Designing a minibinder against a DUF4376 domain-containing protein

The target was a DUF4376 domain-containing protein from Rhodobacterales, with this sequence: MSNIDMSQIITAEDKAAAEQASRKAGLFAERERRLAAGTTFNLSFGPLPMQGRPQDQATITALLQLANMRITAEDTSPLTFRDAVNTIHSLSPTEMIEAATAGMAWVEAVMAASWALVDSGDIPADYTDDAHWPA

The starting design was a 66-residue minibinder: SNLLGYGFLSMEFLEELYERTMRALNRRIRRTTDPAEKAQLQDEARRFSAFFQGKIAEKERAEAAS

Computed backbone of the complex, before any changes:
């Protein structure tokens, strides 16, 4: 059987690479699912459930900038924020900065967890396990 | 696409944001004469500082580990 033309069959290396590519696609889908689900932050003014979809990331970045402009202008006018369960909050500029910073830090941690798994060179089969991801 | 996955929240950004915010809060506290309002502002500043210093420390550990 040593005379089988190995060029015509899929090698074990080819199958392992295909499995890793499949896990990478699943990993990115899991990352996006976690970002969309969001998490609840225990902030200095109470719990705040927030989502981290791309549009939510854009919103909190814009609100951070607006809050920062109000801080610089010594303007205490509150900003309106709708949380992940559609509760409307009236947040002082400092409260908004706290919330936006917590949300941004969490999104960065979720992204970093996904890249740590990719960069390991061997995405584990249990990449959906909570142990790989920030709370 | 995920905007925040590209290192937007750097250590330097966090430190600058913290210092600018605390400077503004401390100015407002100094200008406030009503004792009840001043105490509320001081409590807000204390809570903000504790939270934000925690985030700076988390970021510092993450950068040291990378």
């Amino acid at each position: 059987m040593s005379n089988i033309d190995m060029s015509q069959i899929i090698t074990a290396e080819d199958k392992a690479a295909a499995e890793q590519a499949s896990r990478k696609a699943g990993l990115f889908a899991e990352r996006e699912r976690r970002l969309a689900a969001g998490t609840t932050f225990n902030l200095s003014f109470g719990p705040l459930p927030m989502q981290g979809r791309p549009q939510d990331q854009a919103t909190i970045t814009a609100l951070l900038q607006l809050a920062n402009m109000r801080i610089t202008a010594e303007d205490t006018s509150p900003l309106t924020f709708r949380d992940a369960v559609n509760t409307i909050h009236s947040l002082s500029p400092t409260e908004m900065i706290e919330a936006a910073t917590a949300g941004m830090a969490w999104v960065e941690a979720v992204m970093a967890a996904s890249w740590a798994l990719v960069d390991s060179g061997d995405i584990p089969a249990d990449y959906t396990d909570d142990a790989h991801w920030p709370a | 696409s995920n905007l925040l996955g590209y290192g937007f929240l750097s250590m330097e950004f966090l430190e600058e944001l913290y210092e600018r915010t605390m400077r503004a809060l401390n100015r407002r506290i100094r200008r406030t004469t009503d004792p009840a309002e001043k105490a509320q502002l001081q409590d807000e500043a204390r809570r903000f500082s504790a939270f934000f210093q925690g985030k700076i420390a988390e970021k510092e550990r993450a950068e040291a580990a990378s």

All structures and outcomes here were computed from predictions of the binding interface, not measured.

The first round combined R28M+E37R. In the binder's first helix, Arg28 lay against target Thr76, while Glu37 in the second helix had no steady partner. The variant was predicted to bind far more tightly than the start and became the incumbent, the design on which further substitutions were made. Met28 packed against target Glu74 and Thr76, Arg37 hydrogen-bonded to Thr76, and binder Phe52 reached target Ile97. Either substitution could have driven the gain.

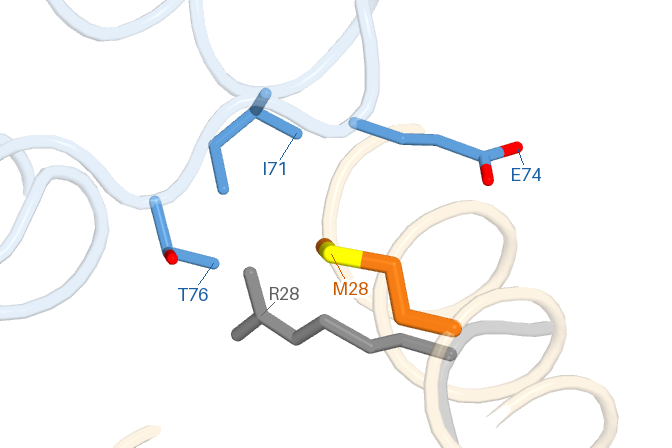
R28M near target Ile71, Glu74 and Thr76, with the old side chain gray, the new one orange and target residues blue. Each close-up shows one of several predicted models, with close polar atoms joined by dashes; the text goes by what most predictions agree on, which may be fewer bonds.

Round two tried Y6L+R27L. Tyr6, in the binder's N-terminal loop, touched target Trp115, and Arg27 in the first helix formed a salt bridge with target Glu74. In this variant, the binder's predicted hold was far weaker, so the incumbent stayed. No reliable binding position emerged. Leucine cannot form a salt bridge, which may have mattered, as may the loss of the aromatic ring.

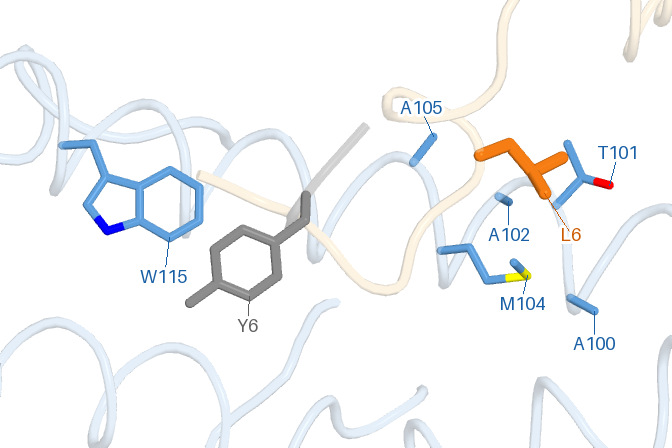
Y6L laid onto the earlier design's pose, near target Thr101, Met104 and Trp115.

Round three changed the binder's loop with L4F+L9P. Leu4 rested on target Gln57, Met104 and Val107. Leu9 touched target Met104, Ala105 and Glu108, with a backbone hydrogen bond to the last. There was reason to expect stronger binding, and both substitutions were kept. Phe4 retained leucine's partners and added target Glu108 and Met111. Pro9 touched only Met104, but binder Gly7 now made a backbone bond to Glu108. The larger ring and a stiffer loop may have outweighed the contacts lost, including those of binder Phe51 with target Thr101 and Ala102.

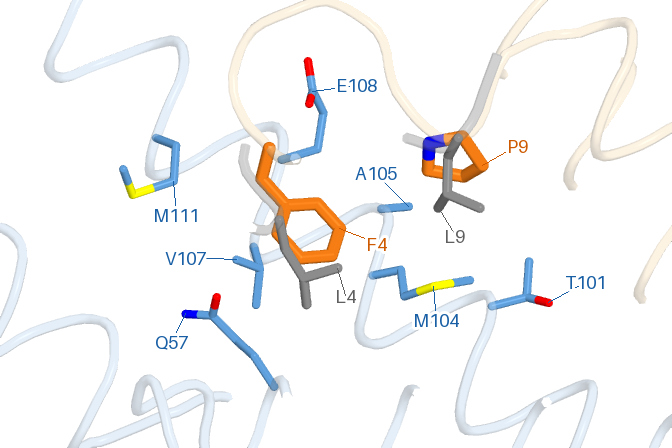
L4F+L9P among target Gln57, Met104, Val107, Glu108 and Met111.

Next came F4L+A24M+F51Y. Besides Phe4 in the loop, this changed the binder's Ala24, against target Ile71 from the first helix, and Phe51, against target Leu43 and Glu98 from the second. Binding was predicted to be far looser than the incumbent's, and the variant was dropped. The binder shifted, and Leu4 had no steady contact, although Met24 added target Thr72 and Tyr51 kept the old partners. That pattern suggested trouble in the loop, without isolating it.

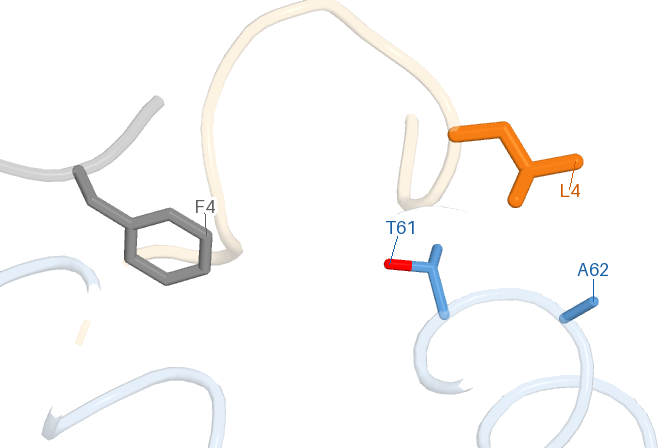
F4L near target Thr61 and Ala62, with the old binder laid onto the new pose.

Round five paired F13N+E44I. The binder's Phe13, in the first helix, grazed target Leu64 and Met104, while Glu44 in the second hydrogen-bonded to target Ser92 and Thr94. The modelled hold was much weaker, and neither substitution was kept. The binder docked differently, with Asn13 making no steady contact and Ile44 against target Thr101 and Ala102. Isoleucine's side chain cannot hydrogen-bond, so it may have removed a link that helped position the helix.

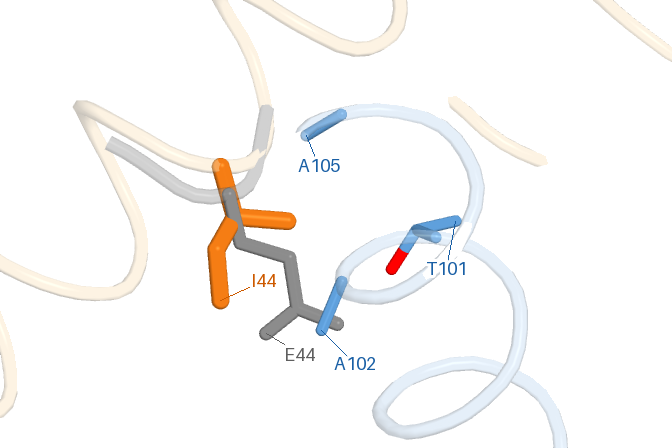
E44I near target Thr101, Ala102 and Ala105, with the old binder laid onto the new pose.

Round six, F13M+F51H, replaced the binder rings lying lightly on target Leu64 and Met104, and more firmly on Leu43 and Glu98, respectively. Binding was expected to be weaker, leaving the incumbent in place. Met13 only brushed Leu64. His51 hydrogen-bonded to Glu98 but lost Leu43, so the polar bond may have been a poor trade for hydrophobic packing.

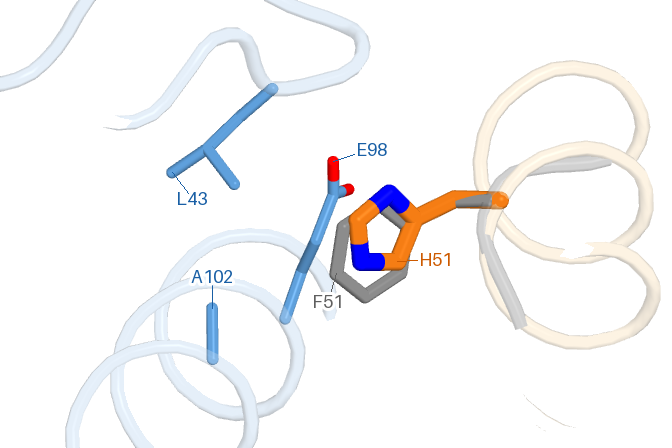
F51H beside target Leu43, Glu98 and Ala102.

In round seven, the substitutions were F8T+L41F. The binder's loop residue Phe8 touched target Met104 and bonded through its backbone to target Glu108. Leu41, in the second helix, just reached target Thr76. The variant was computed to bind far more loosely and was set aside. In a different pose, Thr8 had no lasting partner and Phe41 met target Leu66. Removing a ring from the loop and adding one elsewhere may have favored the rearrangement.

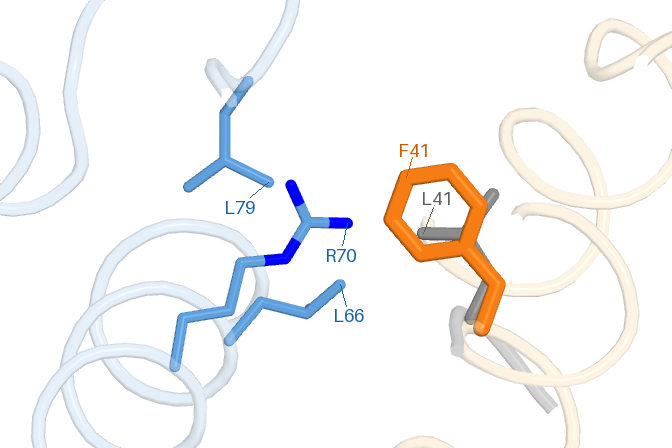
L41F near target Leu66, Arg70 and Leu79, with the old binder laid onto the new pose.

Round eight brought L14Q+R31K+R47G. In the binder's first helix, Leu14 grazed target Thr101 and Arg31 formed a salt bridge with target Glu74. In the second, Arg47 hydrogen-bonded to target Ser44 and paired with target Glu95. The predicted hold was far weaker, and the incumbent stood. Gln14 and Lys31 preserved the old contacts, but Gly47 lost the salt bridge and scarcely reached Ser44. Binder Thr21 and Leu25 also lost their packing. Glycine, which lacks a side chain and tends to destabilize helices, seemed the likeliest cause.

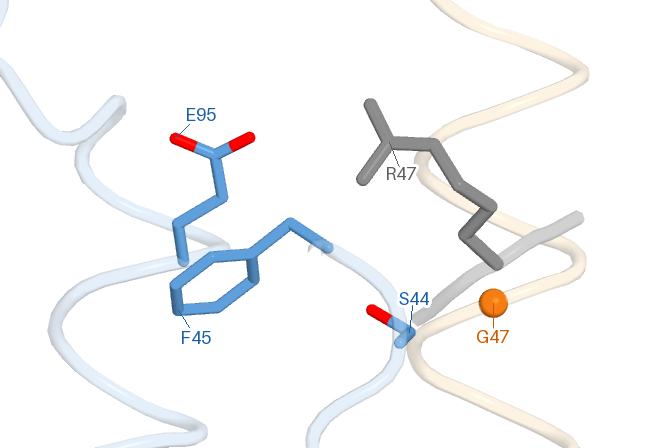
R47G beside target Ser44, Phe45 and Glu95.

Round nine tested F4L+Y6N+K55Q. In the binder's loop, Phe4 covered the patch around target Met104, and Tyr6 made a backbone bond to target Glu108. Lys55, in the second helix, skimmed target Ala102. There was reason to expect much weaker binding, so nothing was carried forward. The pose shifted, none of the new residues held a steady contact, and binder Gly7 and Pro9 lost their links to Glu108 and Met104. Losing both rings plausibly unseated the loop.

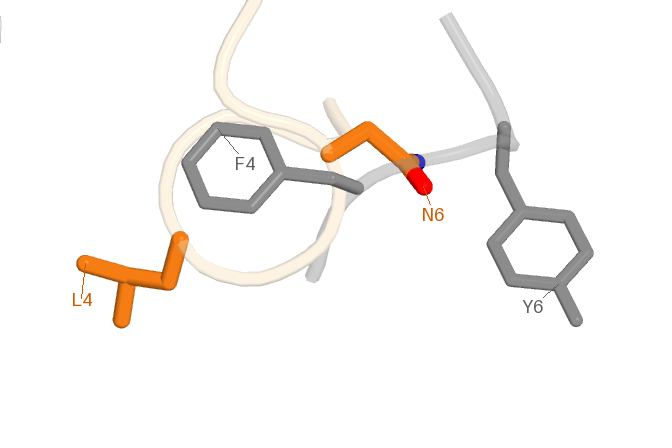
F4L+Y6N with the old binder laid onto the new pose and no target residue close enough to draw.

Round ten changed both binder helices with R27G+F52Q. Arg27 paired with target Glu74, and Phe52 lay on target Ile97 and Thr101. Predicted binding was far looser than the incumbent's, and the pair was discarded. The binder could not be placed with confidence. A lost salt bridge, a glycine within a helix and a polar group against Ile97 were all possible causes.

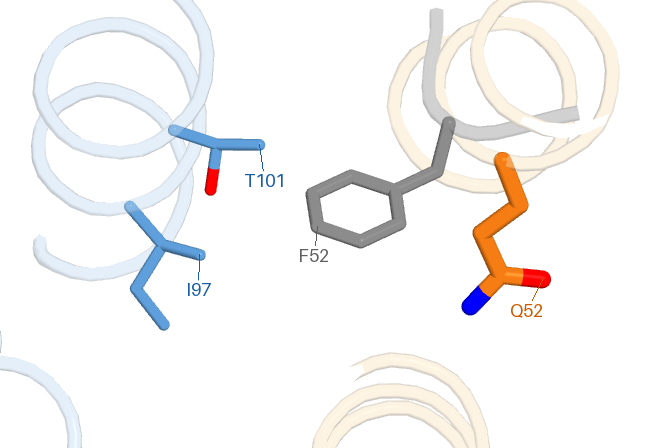
F52Q laid onto the earlier design's pose, beside target Ile97 and Thr101.

P9W+R31H followed in round eleven. The binder's Pro9 sat on target Met104 from the loop, and Arg31 bridged to target Glu74 from the first helix. This variant's computed hold was much weaker, and it was not kept. With no dependable pose, contacts could not explain the result. Tryptophan might have crowded the loop, and histidine, mostly uncharged at neutral pH, is a poor stand-in for arginine.

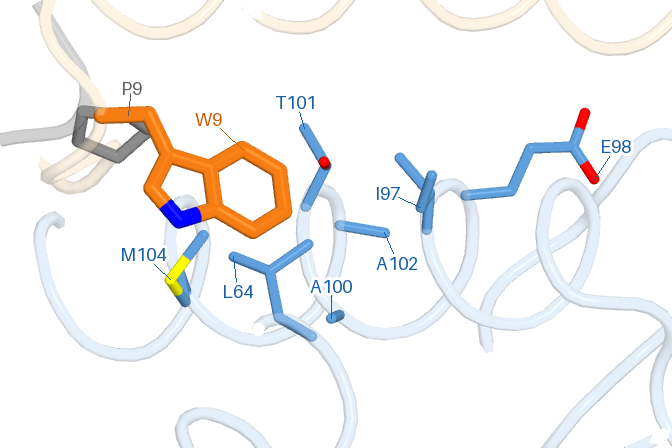
P9W laid onto the earlier design's pose, near target Leu64, Ile97, Thr101 and Met104.

Round twelve combined Y6F+F13H+F51Q. The binder's Tyr6 bonded through its backbone to target Glu108, Phe13 brushed target Leu64 and Met104, and Phe51 rested on target Leu43 and Glu98. Binding was expected to be far weaker, and the incumbent remained. The binder adopted another pose, in which none of the new residues had a steady partner. Making hydrophobic positions on both helices more polar may have undermined the original fit.

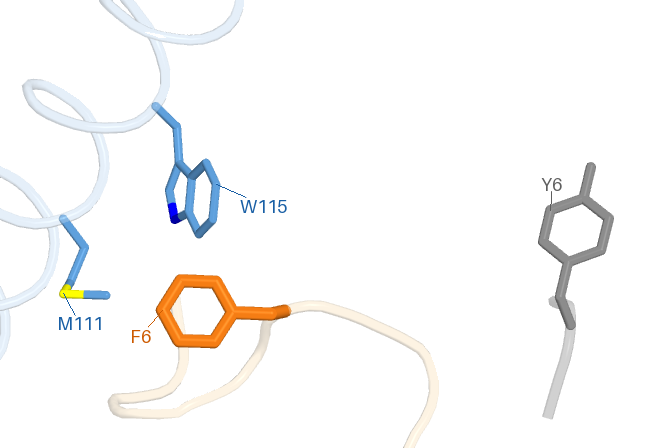
Y6F near target Met111 and Trp115, with the old binder laid onto the new pose.

Round thirteen tried F8I+R37I. The binder's Phe8 linked the loop to target Met104 and Glu108, while Arg37 in the second helix by now only grazed target Thr76. The variant was predicted to bind much more loosely and was dropped. It had no trustworthy pose. Isoleucine, like the threonine tried earlier at position 8, branches close to the backbone and may have suited the loop poorly, though neither was tested alone.

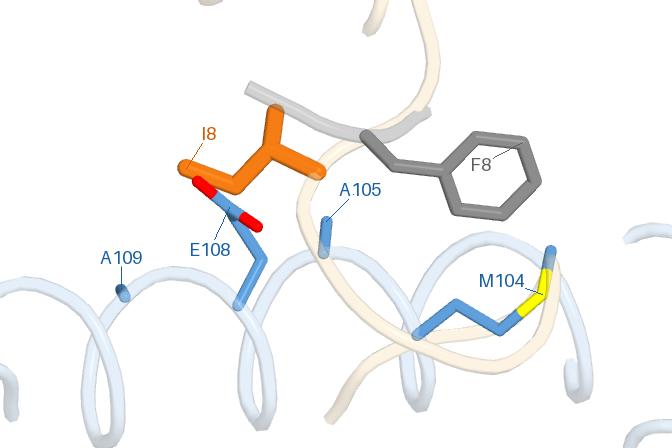
F8I laid onto the earlier design's pose, near target Met104, Ala105, Glu108 and Ala109.

Round fourteen introduced N2H+F52M. Near the binder's N-terminus, Asn2 made only slight contact with target Met111, and Phe52 in the second helix covered target Ile97 and Thr101. The predicted hold was stronger, making this the incumbent. His2 hydrogen-bonded to target Glu32 and Gln57 and packed against Pro54 and Met111, while Met52 kept only Thr101. Other contacts were traded: binder Leu17 gained target Leu64, for example, and binder Phe8 left target Met104. Histidine's ability both to pack and to hydrogen-bond offered a plausible explanation, though Met52 may also have contributed.

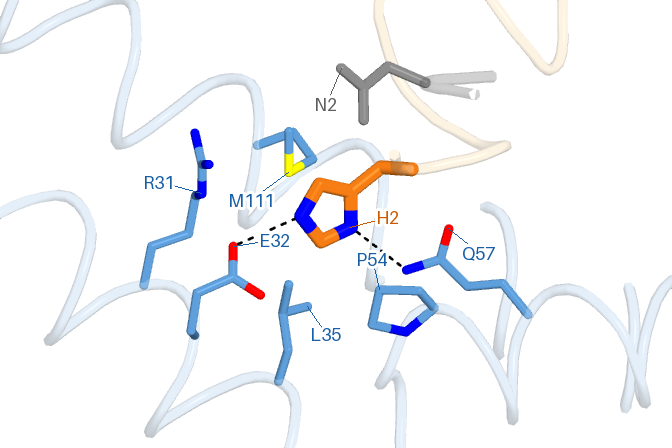
N2H among target Glu32, Pro54, Gln57 and Met111, with the old binder laid onto the new pose.

Round fifteen made G5K+S49D+A62R. Gly5 in the binder's loop skimmed target Glu108 and Met111, and neither Ser49 nor Ala62 in the second helix had a steady partner. There was reason to expect stronger binding, and all three were carried forward. Lys5 packed against Met111, Asp49 remained without a partner, and Arg62 touched target Ala109 and took over a salt bridge to Glu108 from binder Lys59. Binder Phe4 and Gly7 gained backbone bonds to Glu108. Added positive charge and packing around this acidic residue may together have steadied the loop.

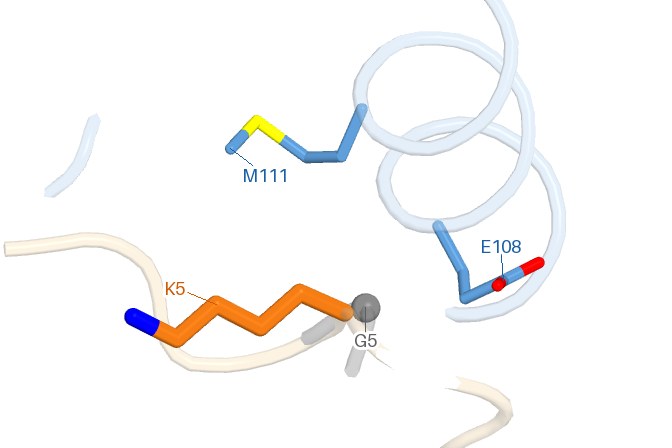
G5K beside target Glu108 and Met111.

Round sixteen applied F4L+P9M to the binder's loop. Phe4 now lay among target Gln57, Ile60, Met104, Val107 and Glu108, with Pro9 on Met104. Binding was modelled as looser than the incumbent's, and neither substitution stayed. Met9 spread across target Thr101, Met104, Ala105 and Glu108, but Leu4 had no steady contact, and binder His2 lost target Glu32, Pro54 and Gln57. Broader packing at position 9 apparently could not make up for releasing the start of the loop.

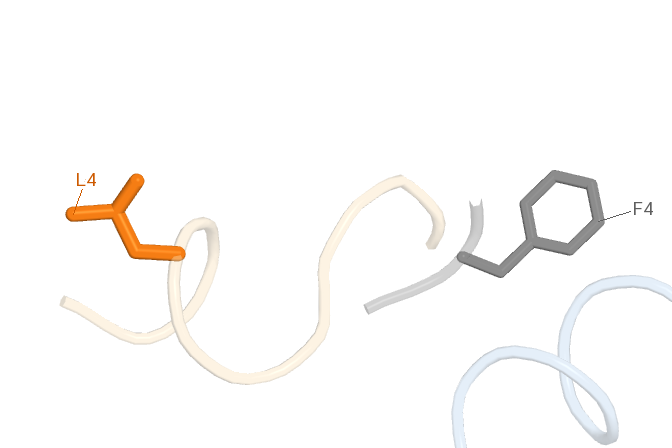
F4L with the old binder laid onto the new pose and no target residue near enough to show.

Round seventeen tested F8N+R37L+F48I. The binder's Phe8 lightly touched target Glu108 from the loop. In the second helix, Arg37 hydrogen-bonded to target Thr76 and Phe48 rested on target Thr94 and Ile97. The computed hold was far weaker, so the incumbent was retained. No convincing pose was found, leaving it unclear whether the lost rings or the lost hydrogen bond mattered more.

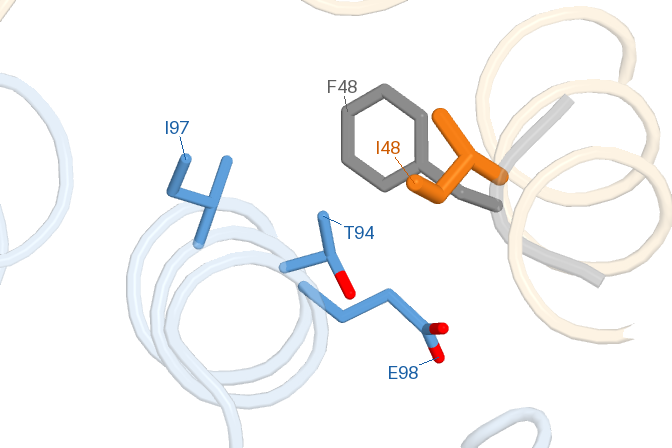
F48I laid onto the earlier design's pose, beside target Thr94, Ile97 and Glu98.

Round eighteen restored two starting residues with F4L+M52F. The binder's Phe4 occupied the patch around target Ile60, Met104 and Val107, and Met52 touched target Thr101. Binding was expected to be far weaker, and the variant was rejected. Phe52 still met Thr101, but Leu4 merely grazed target Glu108, and binder His2 again lost its hydrogen bonds. This suggested that the ring at position 4 helped hold His2 in place.

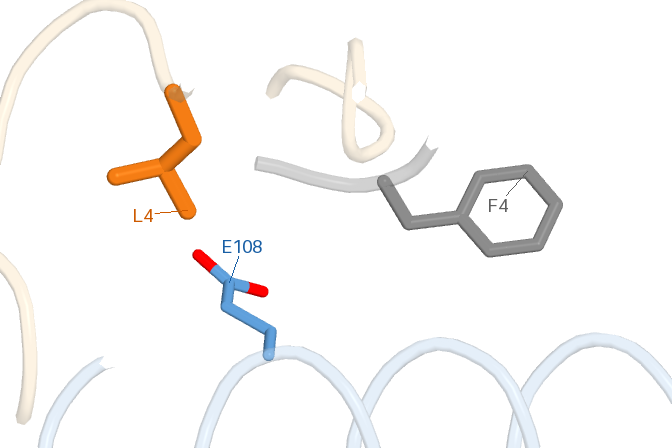
F4L near target Glu108, with the old binder laid onto the new pose.

The best design was the one from round fifteen, carrying N2H+L4F+G5K+L9P+R28M+E37R+S49D+F52M+A62R. It had a confidently modelled interface and was predicted to bind far better than the start.

Its sequence was: SHLFKYGFPSMEFLEELYERTMRALNRMIRRTTDPARKAQLQDEARRFDAFMQGKIAEKERREAAS

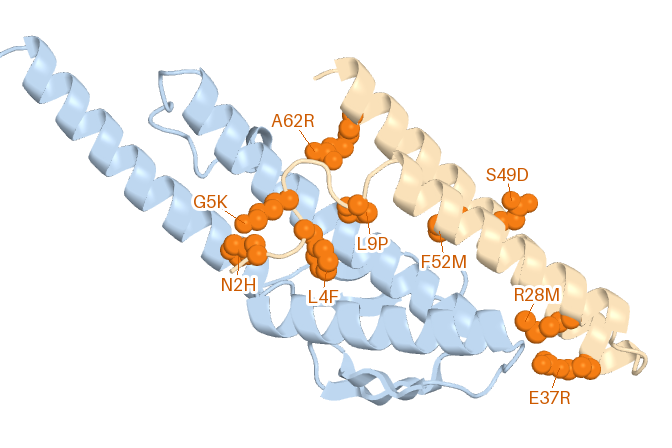
The final complex, with the target pale blue, the binder pale orange and side chains that differ from the start shown as orange spheres.

Against this target, the predictions favored a well-seated N-terminal loop. That meant phenylalanine at binder position 4 on target Ile60, Met104 and Val107, histidine at 2 bonding to target Glu32 and Gln57, and proline at 9. Target Glu108 drew backbone hydrogen bonds from the loop and a salt bridge from binder Arg62, with binder Lys5 packed nearby. Every return to leucine at position 4 fared worse, as did every replacement of binder Tyr6 or Phe8.

Along the helices, the predictions favored a hydrophobic center: binder Phe13, Leu17, Phe48, Phe51 and methionine or phenylalanine at 52, covering target Leu43, Leu64, Ile97 and Thr101. Around it, they favored charged side chains with matching partners: binder Arg27 and Arg31 for target Glu74, Arg37 for target Thr76, Glu44 for target Ser92 and Thr94, and Arg47 for target Ser44 and Glu95. Binder Met28 added packing on Glu74 and Thr76. The changes to avoid were shrinking the loop's rings, making the center polar and stripping those outer charges. Because substitutions always came in groups, each single-position preference remained an inference.